Side-chain chemistry at a nanobody interface with a bacterial nuclease domain

A site that mixes exposed hydrophobic groups with polar loops poses a double problem: a binder must cover the former while replacing the hydrogen bonds that the latter make with water. The target here, a bacterial Phage-Barnase-EndoU-ColicinE5/D-RelE like nuclease 3 domain-containing protein, presents such a surface to a nanobody. All complexes described are models, and the binding outcomes drawn from them are predictions, not measurements.

Target sequence: MFKVKDPRGITVSLSRVCWNNHIIPEHPIMKHFHKEIKQTLEDPDCIFQSKISKTSHLYFRGHTHFKYGHFYLLVVVEIKVHHGYVKTSFPVYNLSKGGELLWKKD

Starting nanobody: QVQLQESGGGLVQAGGSLRLSCAASGSVSSIATMGWYRQAPGKQRELVAVIEAGYIHYADSVKGRFTISRDNAKNTVYLQMDSLRPEDTAVYYCNAILIDDAEIKYWGQGTQVTVSS

Folding the sequences together gives this model.
């Protein structure tokens, strides 16, 4: 569906298969937040390493939506060499609590 | 890791009500999403209802009849099922997804709901 660069220079892609077969069926609210996934990858508030998978990076960004209000969006990215692939995304109350901080917006 | 324990299933007549409960234990502070799925014999497991950061979604087949709610203090999610129909007969599974590894879906063992005509 798209490719973008994150603030570290990593190219991250979201496939149509991931969107249609994983994100939407499991997290139906995400049908309204396609743009917010892109924004979160390009301009995250912070990125953490997953405690469970060392190749998974957790991108977080706060959003304000005219209809759905304020929320934080998690985008989970699998890092392979110099490319990232979106695995899933959904809104969250809380940030990750114990993964290594990899990047933070100044 | 989390463990999920469902309760509240049983046999009920059409038009009746049941309330399912799912208690979470373990790493409960990492839980991002809780929800309910169901599986009828010979069918694939389908999403019934889910709560994600306060946003609630229902399958079209249950809208207006089922209500999901979450008690964060008890780490418990509920499914109130009203106006039950025979086609609601299924094993109902509680589901949780953790922030740190959203690729892993945690499931309870399931509770049978049988709706007789």
């Amino acid at each position: 569906m798209f490719k973008v660069k994150d603030p570290r220079g990593i190219t991250v892609s979201l496939s149509r298969v991931c969107w249609n077969n994983h994100i939407i069926p499991e997290h139906p609210i995400m049908k309204h937040f396609h743009k917010e996934i892109k924004q979160t990858l390009e301009d995250p508030d912070c990125i953490f390493q997953s405690k469970i998978s060392k190749t998974s990076h957790l991108y977080f960004r706060g959003h304000t939506h005219f209809k759905y209000g304020h929320f934080y969006l998690l985008v989970v990215v699998e890092i392979k060499v110099h490319h990232g692939y979106v695995k899933t995304s959904f809104p969250v109350y809380n940030l990750s609590k114990g993964g290594e901080l990899l990047w933070k917006k100044d | 890791q989390v463990q999920l324990q469902e309760s509240g299933g049983g046999l009920v007549q059409a038009g009746g009500s049941l309330r399912l409960s799912c208690a979470a234990s373990g790493s409960v502070s990492s839980i991002a999403t809780m929800g309910w799925y169901r599986q009828a014999p010979g069918k694939q497991r389908e999403l019934v209802a889910v709560i994600e950061a306060g946003y609630i979604h229902y399958a079209d087949s249950v809208k207006g009849r089922f209500t999901i709610s979450r008690d964060n203090a008890k780490n418990t999610v509920y499914l109130q099922m009203d106006s039950l129909r025979p086609e609601d007969t299924a094993v109902y599974y509680c589901n949780a997804i953790l922030i740190d590894d959203a690729e892993i879906k945690y499931w309870g063992q399931g509770t049978q709901v049988t709706v007789s005509s």

Numbering is sequential along each chain and follows no antibody scheme. Each variant carries one nanobody substitution and is compared with the parent sequence, the best design up to that point.

The first substitution, p.Ser29Phe, replaces a CDR1 serine that has no stable contact with the target. The variant's predicted affinity comes out about even with that of the parent sequence. The phenylalanine finds no partner either, which probably explains the indifference.

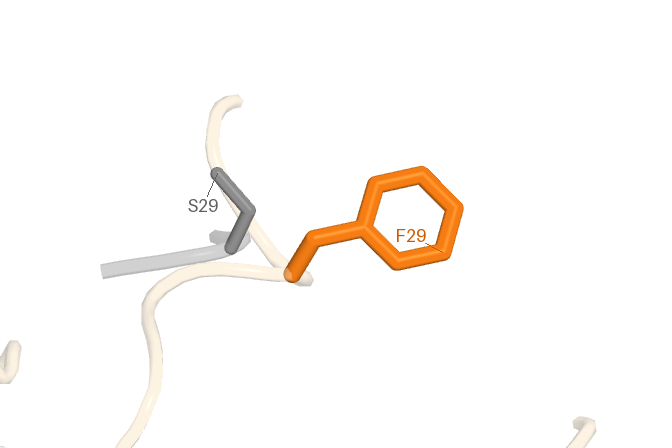
The p.Ser29Phe site, with no target residue near enough to draw; close-ups show the old side chain in gray, the new in orange and target residues in blue. Dashes in these pictures mark polar contacts in a single prediction; the discussion ignores those that don't recur across predictions.

In CDR2, p.Tyr55Asp removes a ring that lies against the target's Ile29, Tyr68, Phe71 and Pro91 and hydrogen-bonds to the Tyr68 backbone. Modelled binding is judged far worse. Aspartate still touches Ile29 and hydrogen-bonds to Tyr68 but loses Phe71 and Pro91. A short, charged group seems ill suited to this hydrophobic patch.

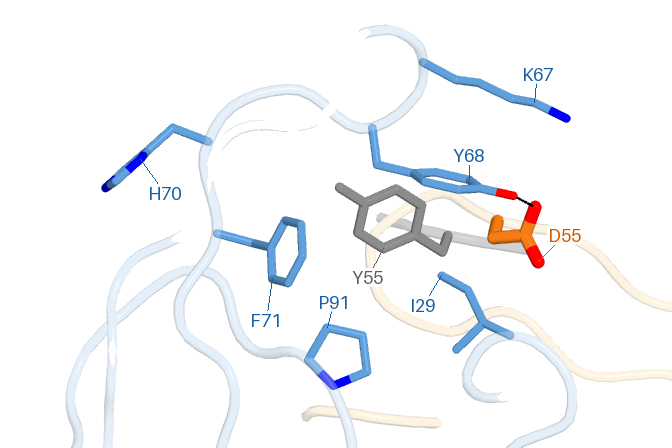
The p.Tyr55Asp substitution with target Ile29, Tyr68, Phe71 and Pro91.

Should p.Tyr55Leu replace the same ring instead, recognition of the target is predicted to improve. Leucine gives up the hydrogen bond, keeps the tyrosine's packing partners and also reaches the target's Phe33. Nonpolar fit therefore appears to matter more here than hydrogen bonding. Leu55 enters the parent sequence.

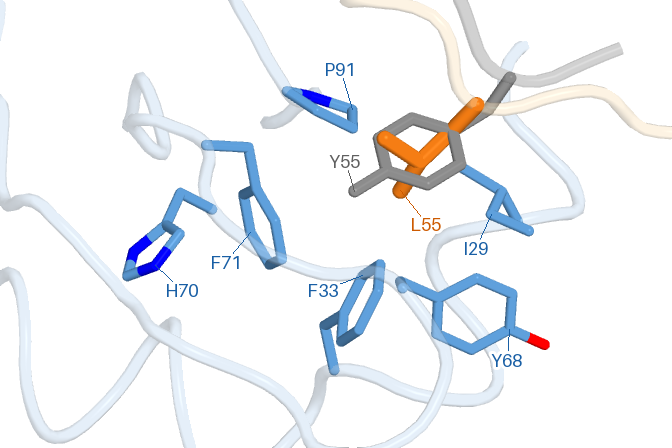
The p.Tyr55Leu substitution with target Ile29, Phe33, Tyr68, Phe71 and Pro91.

The CDR1 substitution p.Ala32Arg enlarges a residue that rests on the target's Phe90. Computed affinity falls far behind that of the parent sequence. Arginine makes no lasting contact, and the nanobody shifts, drawing its Ile99 off the target's Phe60 and its Asp100 off Lys51. The long, charged side chain probably cannot be accommodated.

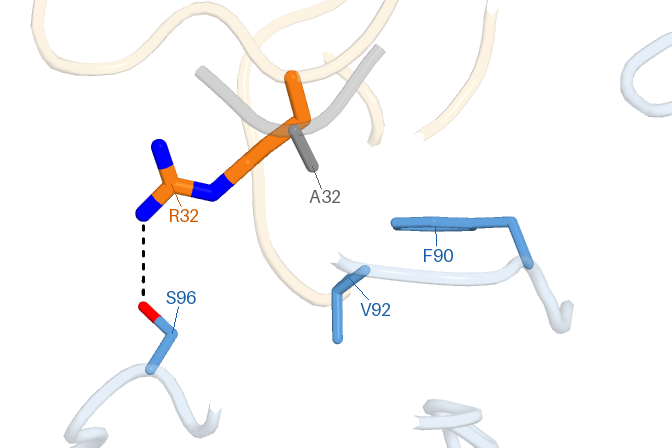
The p.Ala32Arg substitution with target Phe90, Val92 and Ser96.

In CDR3, p.Leu98Asn alters a leucine that only grazes the target's Phe90. Predicted binding is judged roughly equivalent. Asparagine has no persistent contact, suggesting that the leucine contributes little, and the substitution is not kept.

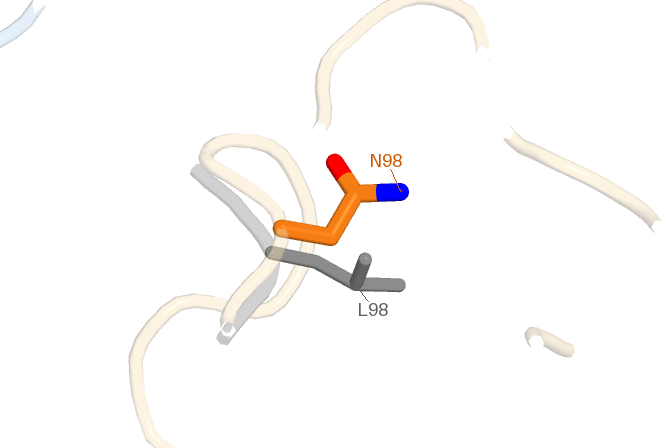
The p.Leu98Asn site, with no target residue near enough to draw.

The substitution p.Thr33Val exchanges a hydroxyl for a methyl in a CDR1 residue that brushes the target's His27 and Phe90. Recognition is expected to continue essentially unaltered. Valine settles against Phe90, but evidently to little advantage, and threonine stays.

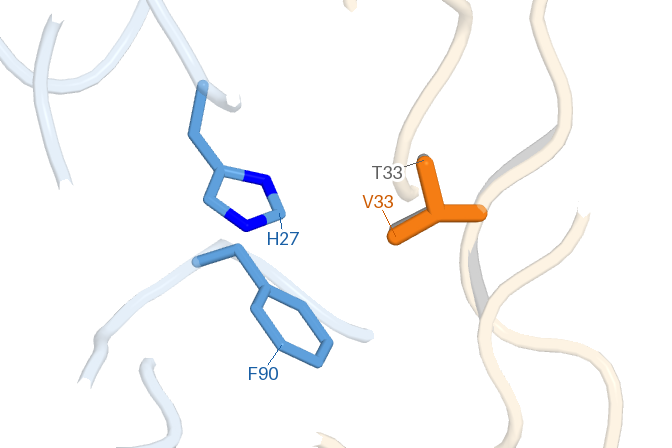
The p.Thr33Val substitution with target His27 and Phe90.

With p.Gly54Arg, a CDR2 glycine at the fringe of the target's Tyr93 acquires a long side chain. Predicted affinity is level with that of the parent sequence. Arginine lies against Tyr93, so there appears to be room here, though little to gain.

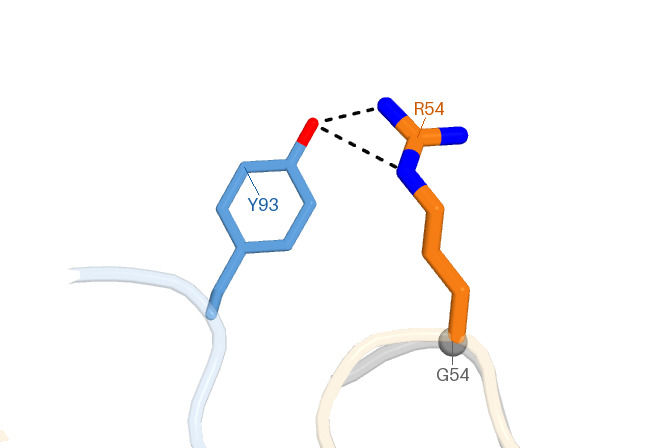
The p.Gly54Arg substitution with target Tyr93.

The substitution p.Ile99Ala shortens a CDR3 residue packed against the target's Phe60 and Val92. Modelled binding is judged about the same. Alanine makes only glancing contact with Leu58, Leu74, Phe90, Val92 and Ser96. The contacts do not explain why the lost packing costs so little, and isoleucine remains.

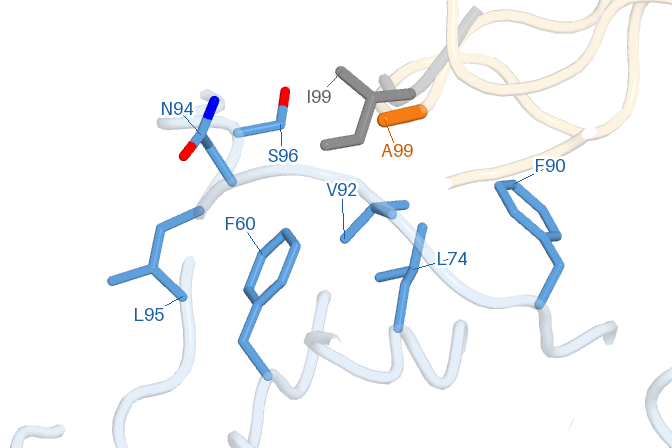
The p.Ile99Ala substitution with target Phe60, Leu74, Phe90, Val92 and Ser96.

The neighbouring Asp100 sits against the target's Ser50 and Lys51, hydrogen-bonding to the serine and to the lysine backbone. Should p.Asp100Leu be made, recognition is predicted to deteriorate sharply. Leucine retains only packing with Lys51, and probably covers polar groups without satisfying them.

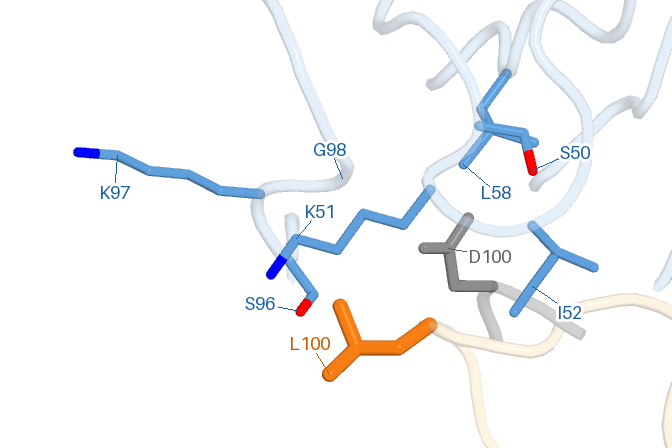
The p.Asp100Leu substitution with target Ser50, Lys51, Ser96 and Lys97.

The substitution p.Asp100Arg reverses the charge of that same aspartate. Computed affinity comes out behind, though less severely than with leucine. The new residue hydrogen-bonds through its backbone to the target's Ser50 and also bonds to the backbones of Ser96 and Lys97. These bonds may compensate in part, but a positive charge near Lys51 and Lys97 is likely to be unfavourable.

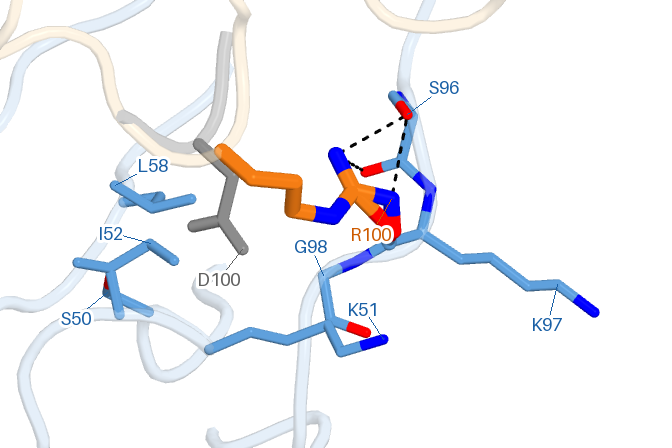
The p.Asp100Arg substitution with target Ser50, Lys51, Ser96 and Lys97.

Next along CDR3, p.Asp101Val removes the charge from a residue that leans on the target's Ile52. Predicted binding is judged equivalent. Valine meets the same isoleucine, and although nanobody Ile99 now reaches the target's Leu95 and Asp100 bonds to Ser96, the nonpolar pairing brings no evident benefit.

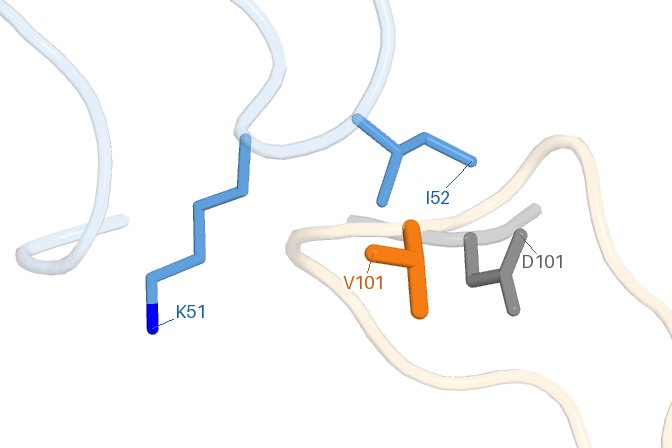
The p.Asp101Val substitution with target Lys51 and Ile52.

Should p.Asp101Tyr put an aromatic ring in place of this aspartate, modelled recognition changes little. Tyrosine also rests on the target's Ile52, while nanobody Asp100 forms a salt bridge with Lys51. Position 101 seems tolerant of size, and the parent sequence stands.

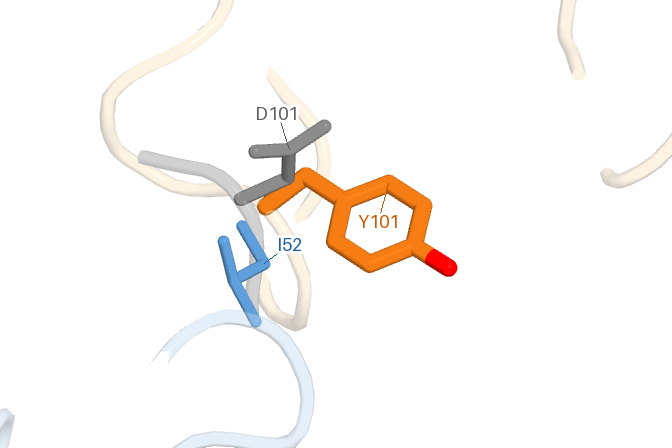
The p.Asp101Tyr substitution with target Ile52.

In CDR2, p.Glu52Ile replaces a glutamate that hydrogen-bonds to the target's His27 and packs against both it and Pro91. Predicted affinity comes out far behind. The complex cannot be modelled with confidence, so no new contacts can be assigned. Loss of the histidine's polar partner is a plausible cause, although isoleucine's branched shape may contribute.

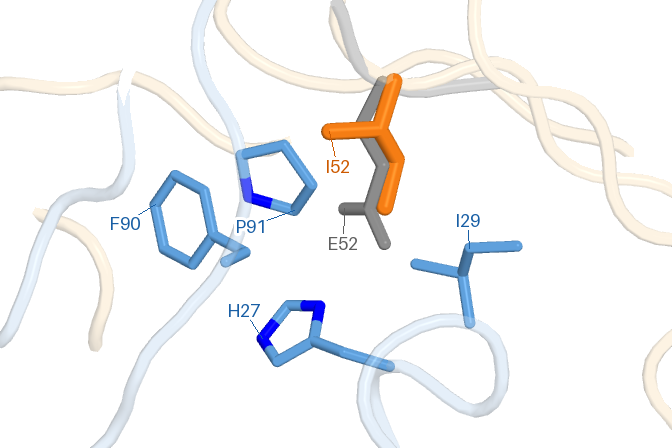
The p.Glu52Ile substitution with target His27, Ile29, Phe90 and Pro91.

The substitution p.Ala32Asp returns to the alanine beside the target's Phe90. Computed binding is judged worse. Aspartate touches Val92 and hydrogen-bonds to the Tyr93 backbone but leaves Phe90, and nanobody Glu103 loses its salt bridge to the target's Lys87. With both charges disfavoured, this position appears to prefer something small and nonpolar.

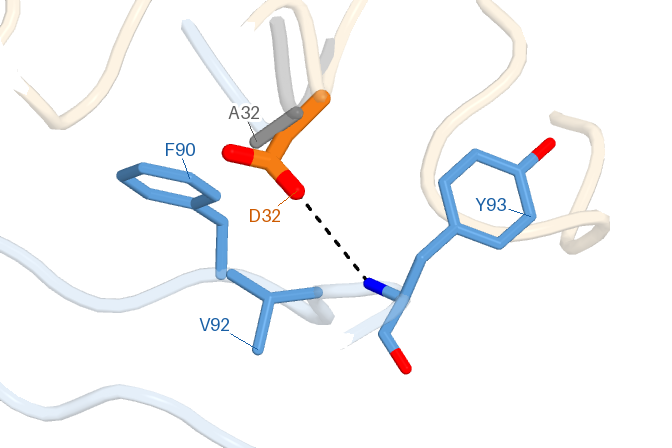
The p.Ala32Asp substitution with target Phe90, Val92 and Tyr93.

Should p.Asp101Glu lengthen the acid lying on the target's Ile52, recognition is predicted to improve. Glutamate keeps that contact, while nanobody Ile99 gains the target's Asn94 and Leu95, and Asp100 trades its bond to the Lys51 backbone for one to Ser96. Similar rearrangements accompany valine without benefit, so the contacts leave the gain largely unexplained. Glu101 joins Leu55 in the parent sequence.

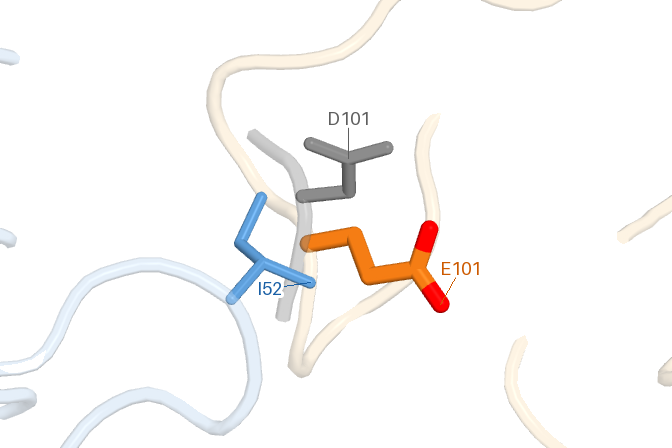
The p.Asp101Glu substitution with target Ile52.

The CDR3 substitution p.Ile97Leu moves a branch point in a side chain packed on the target's Phe90. Predicted affinity comes out behind that of the updated parent sequence. Leucine leaves Phe90 and merely skims His27, and nanobody Ile99 withdraws from Asn94 and Leu95. Since the two residues are isomers, shape is the likely cause.

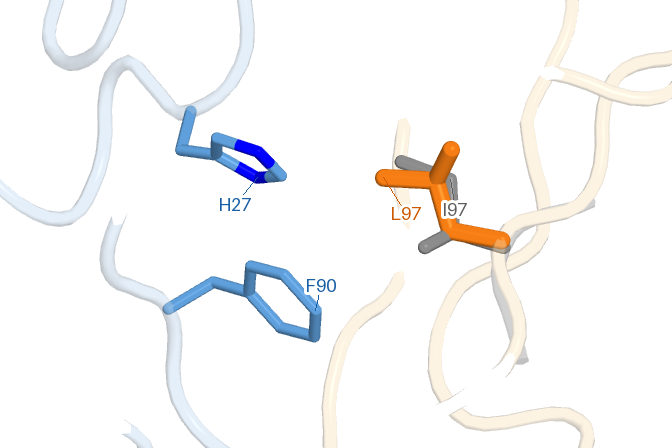
The p.Ile97Leu substitution with target His27 and Phe90.

In CDR2, p.His57Ser removes an imidazole that rests on the target's Pro28. Modelled binding is judged better. Serine preserves that contact and adds a hydrogen bond to the backbone of target Ile29. This bond may outweigh the withdrawal of nanobody Leu55 from Ile29 and Phe33, and the approach of framework Lys63 to the target's like-charged Lys31. Ser57 is carried forward.

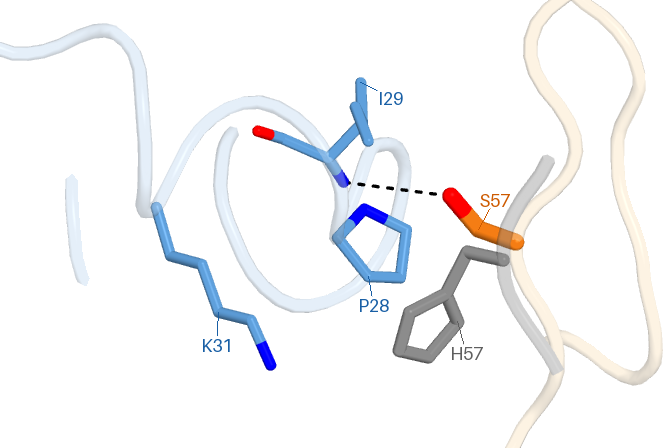
The p.His57Ser substitution with target Pro28, Ile29 and Lys31.

Should p.Ala53Gly delete the CDR2 methyl that lies against the target's Pro91 and Val92, recognition is expected to deteriorate. Glycine forms a backbone-to-backbone hydrogen bond with Pro91, and nanobody Leu55 regains Ile29 and Phe33. These gains apparently fail to offset the lost packing and perhaps a more flexible loop, so alanine is retained.

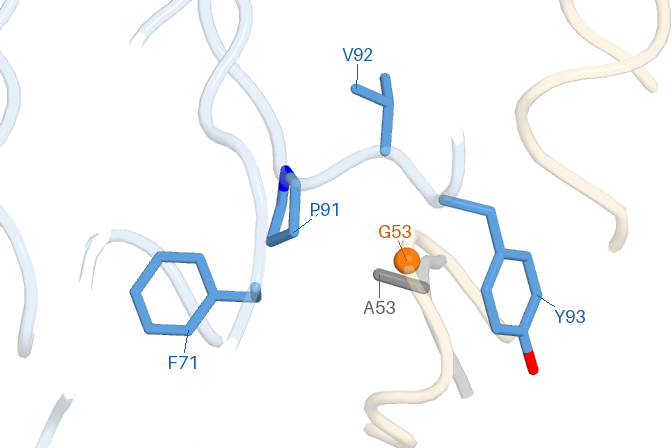
The p.Ala53Gly substitution with target Phe71, Pro91, Val92 and Tyr93.

The best design overall combines p.Tyr55Leu, p.Asp101Glu and p.His57Ser. Its interface is modelled with confidence, and it is predicted to bind far better than the starting nanobody.

Final nanobody: QVQLQESGGGLVQAGGSLRLSCAASGSVSSIATMGWYRQAPGKQRELVAVIEAGLISYADSVKGRFTISRDNAKNTVYLQMDSLRPEDTAVYYCNAILIDEAEIKYWGQGTQVTVSS

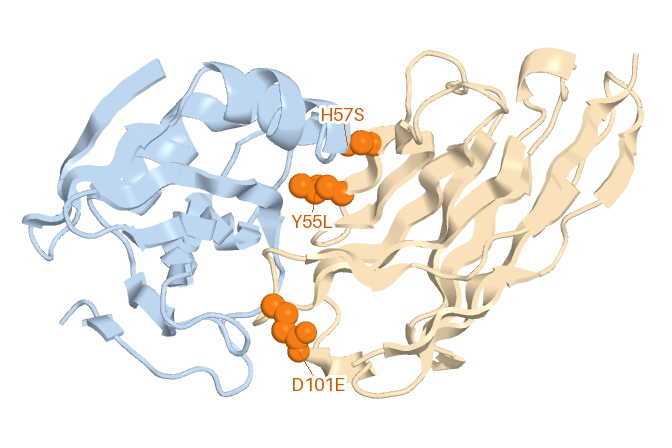
The final complex, with the target in pale blue, the nanobody in pale orange and side chains that differ from the start as orange spheres.

The predictions favour closely fitted nonpolar groups on the target's Phe90, Pro91 and Val92, supplied by nanobody Ala32, Ala53 and Ile97, with leucine at position 55 against the target's Tyr68 and Pro91. Around these they favour specific polar partners: nanobody Glu52 for the target's His27, Ser57 for the Ile29 backbone, and Asp100 for the loops bearing Ser50, Lys51 and Ser96. Glutamate is preferred at position 101, for uncertain reasons, while positions 29, 33, 54, 98 and 99 tolerate the one replacement tried at each. The changes to avoid, on these predictions, are charged residues at position 32, aspartate at 55, loss of the acids at 52 and 100, and even small alterations of shape at 53 and 97.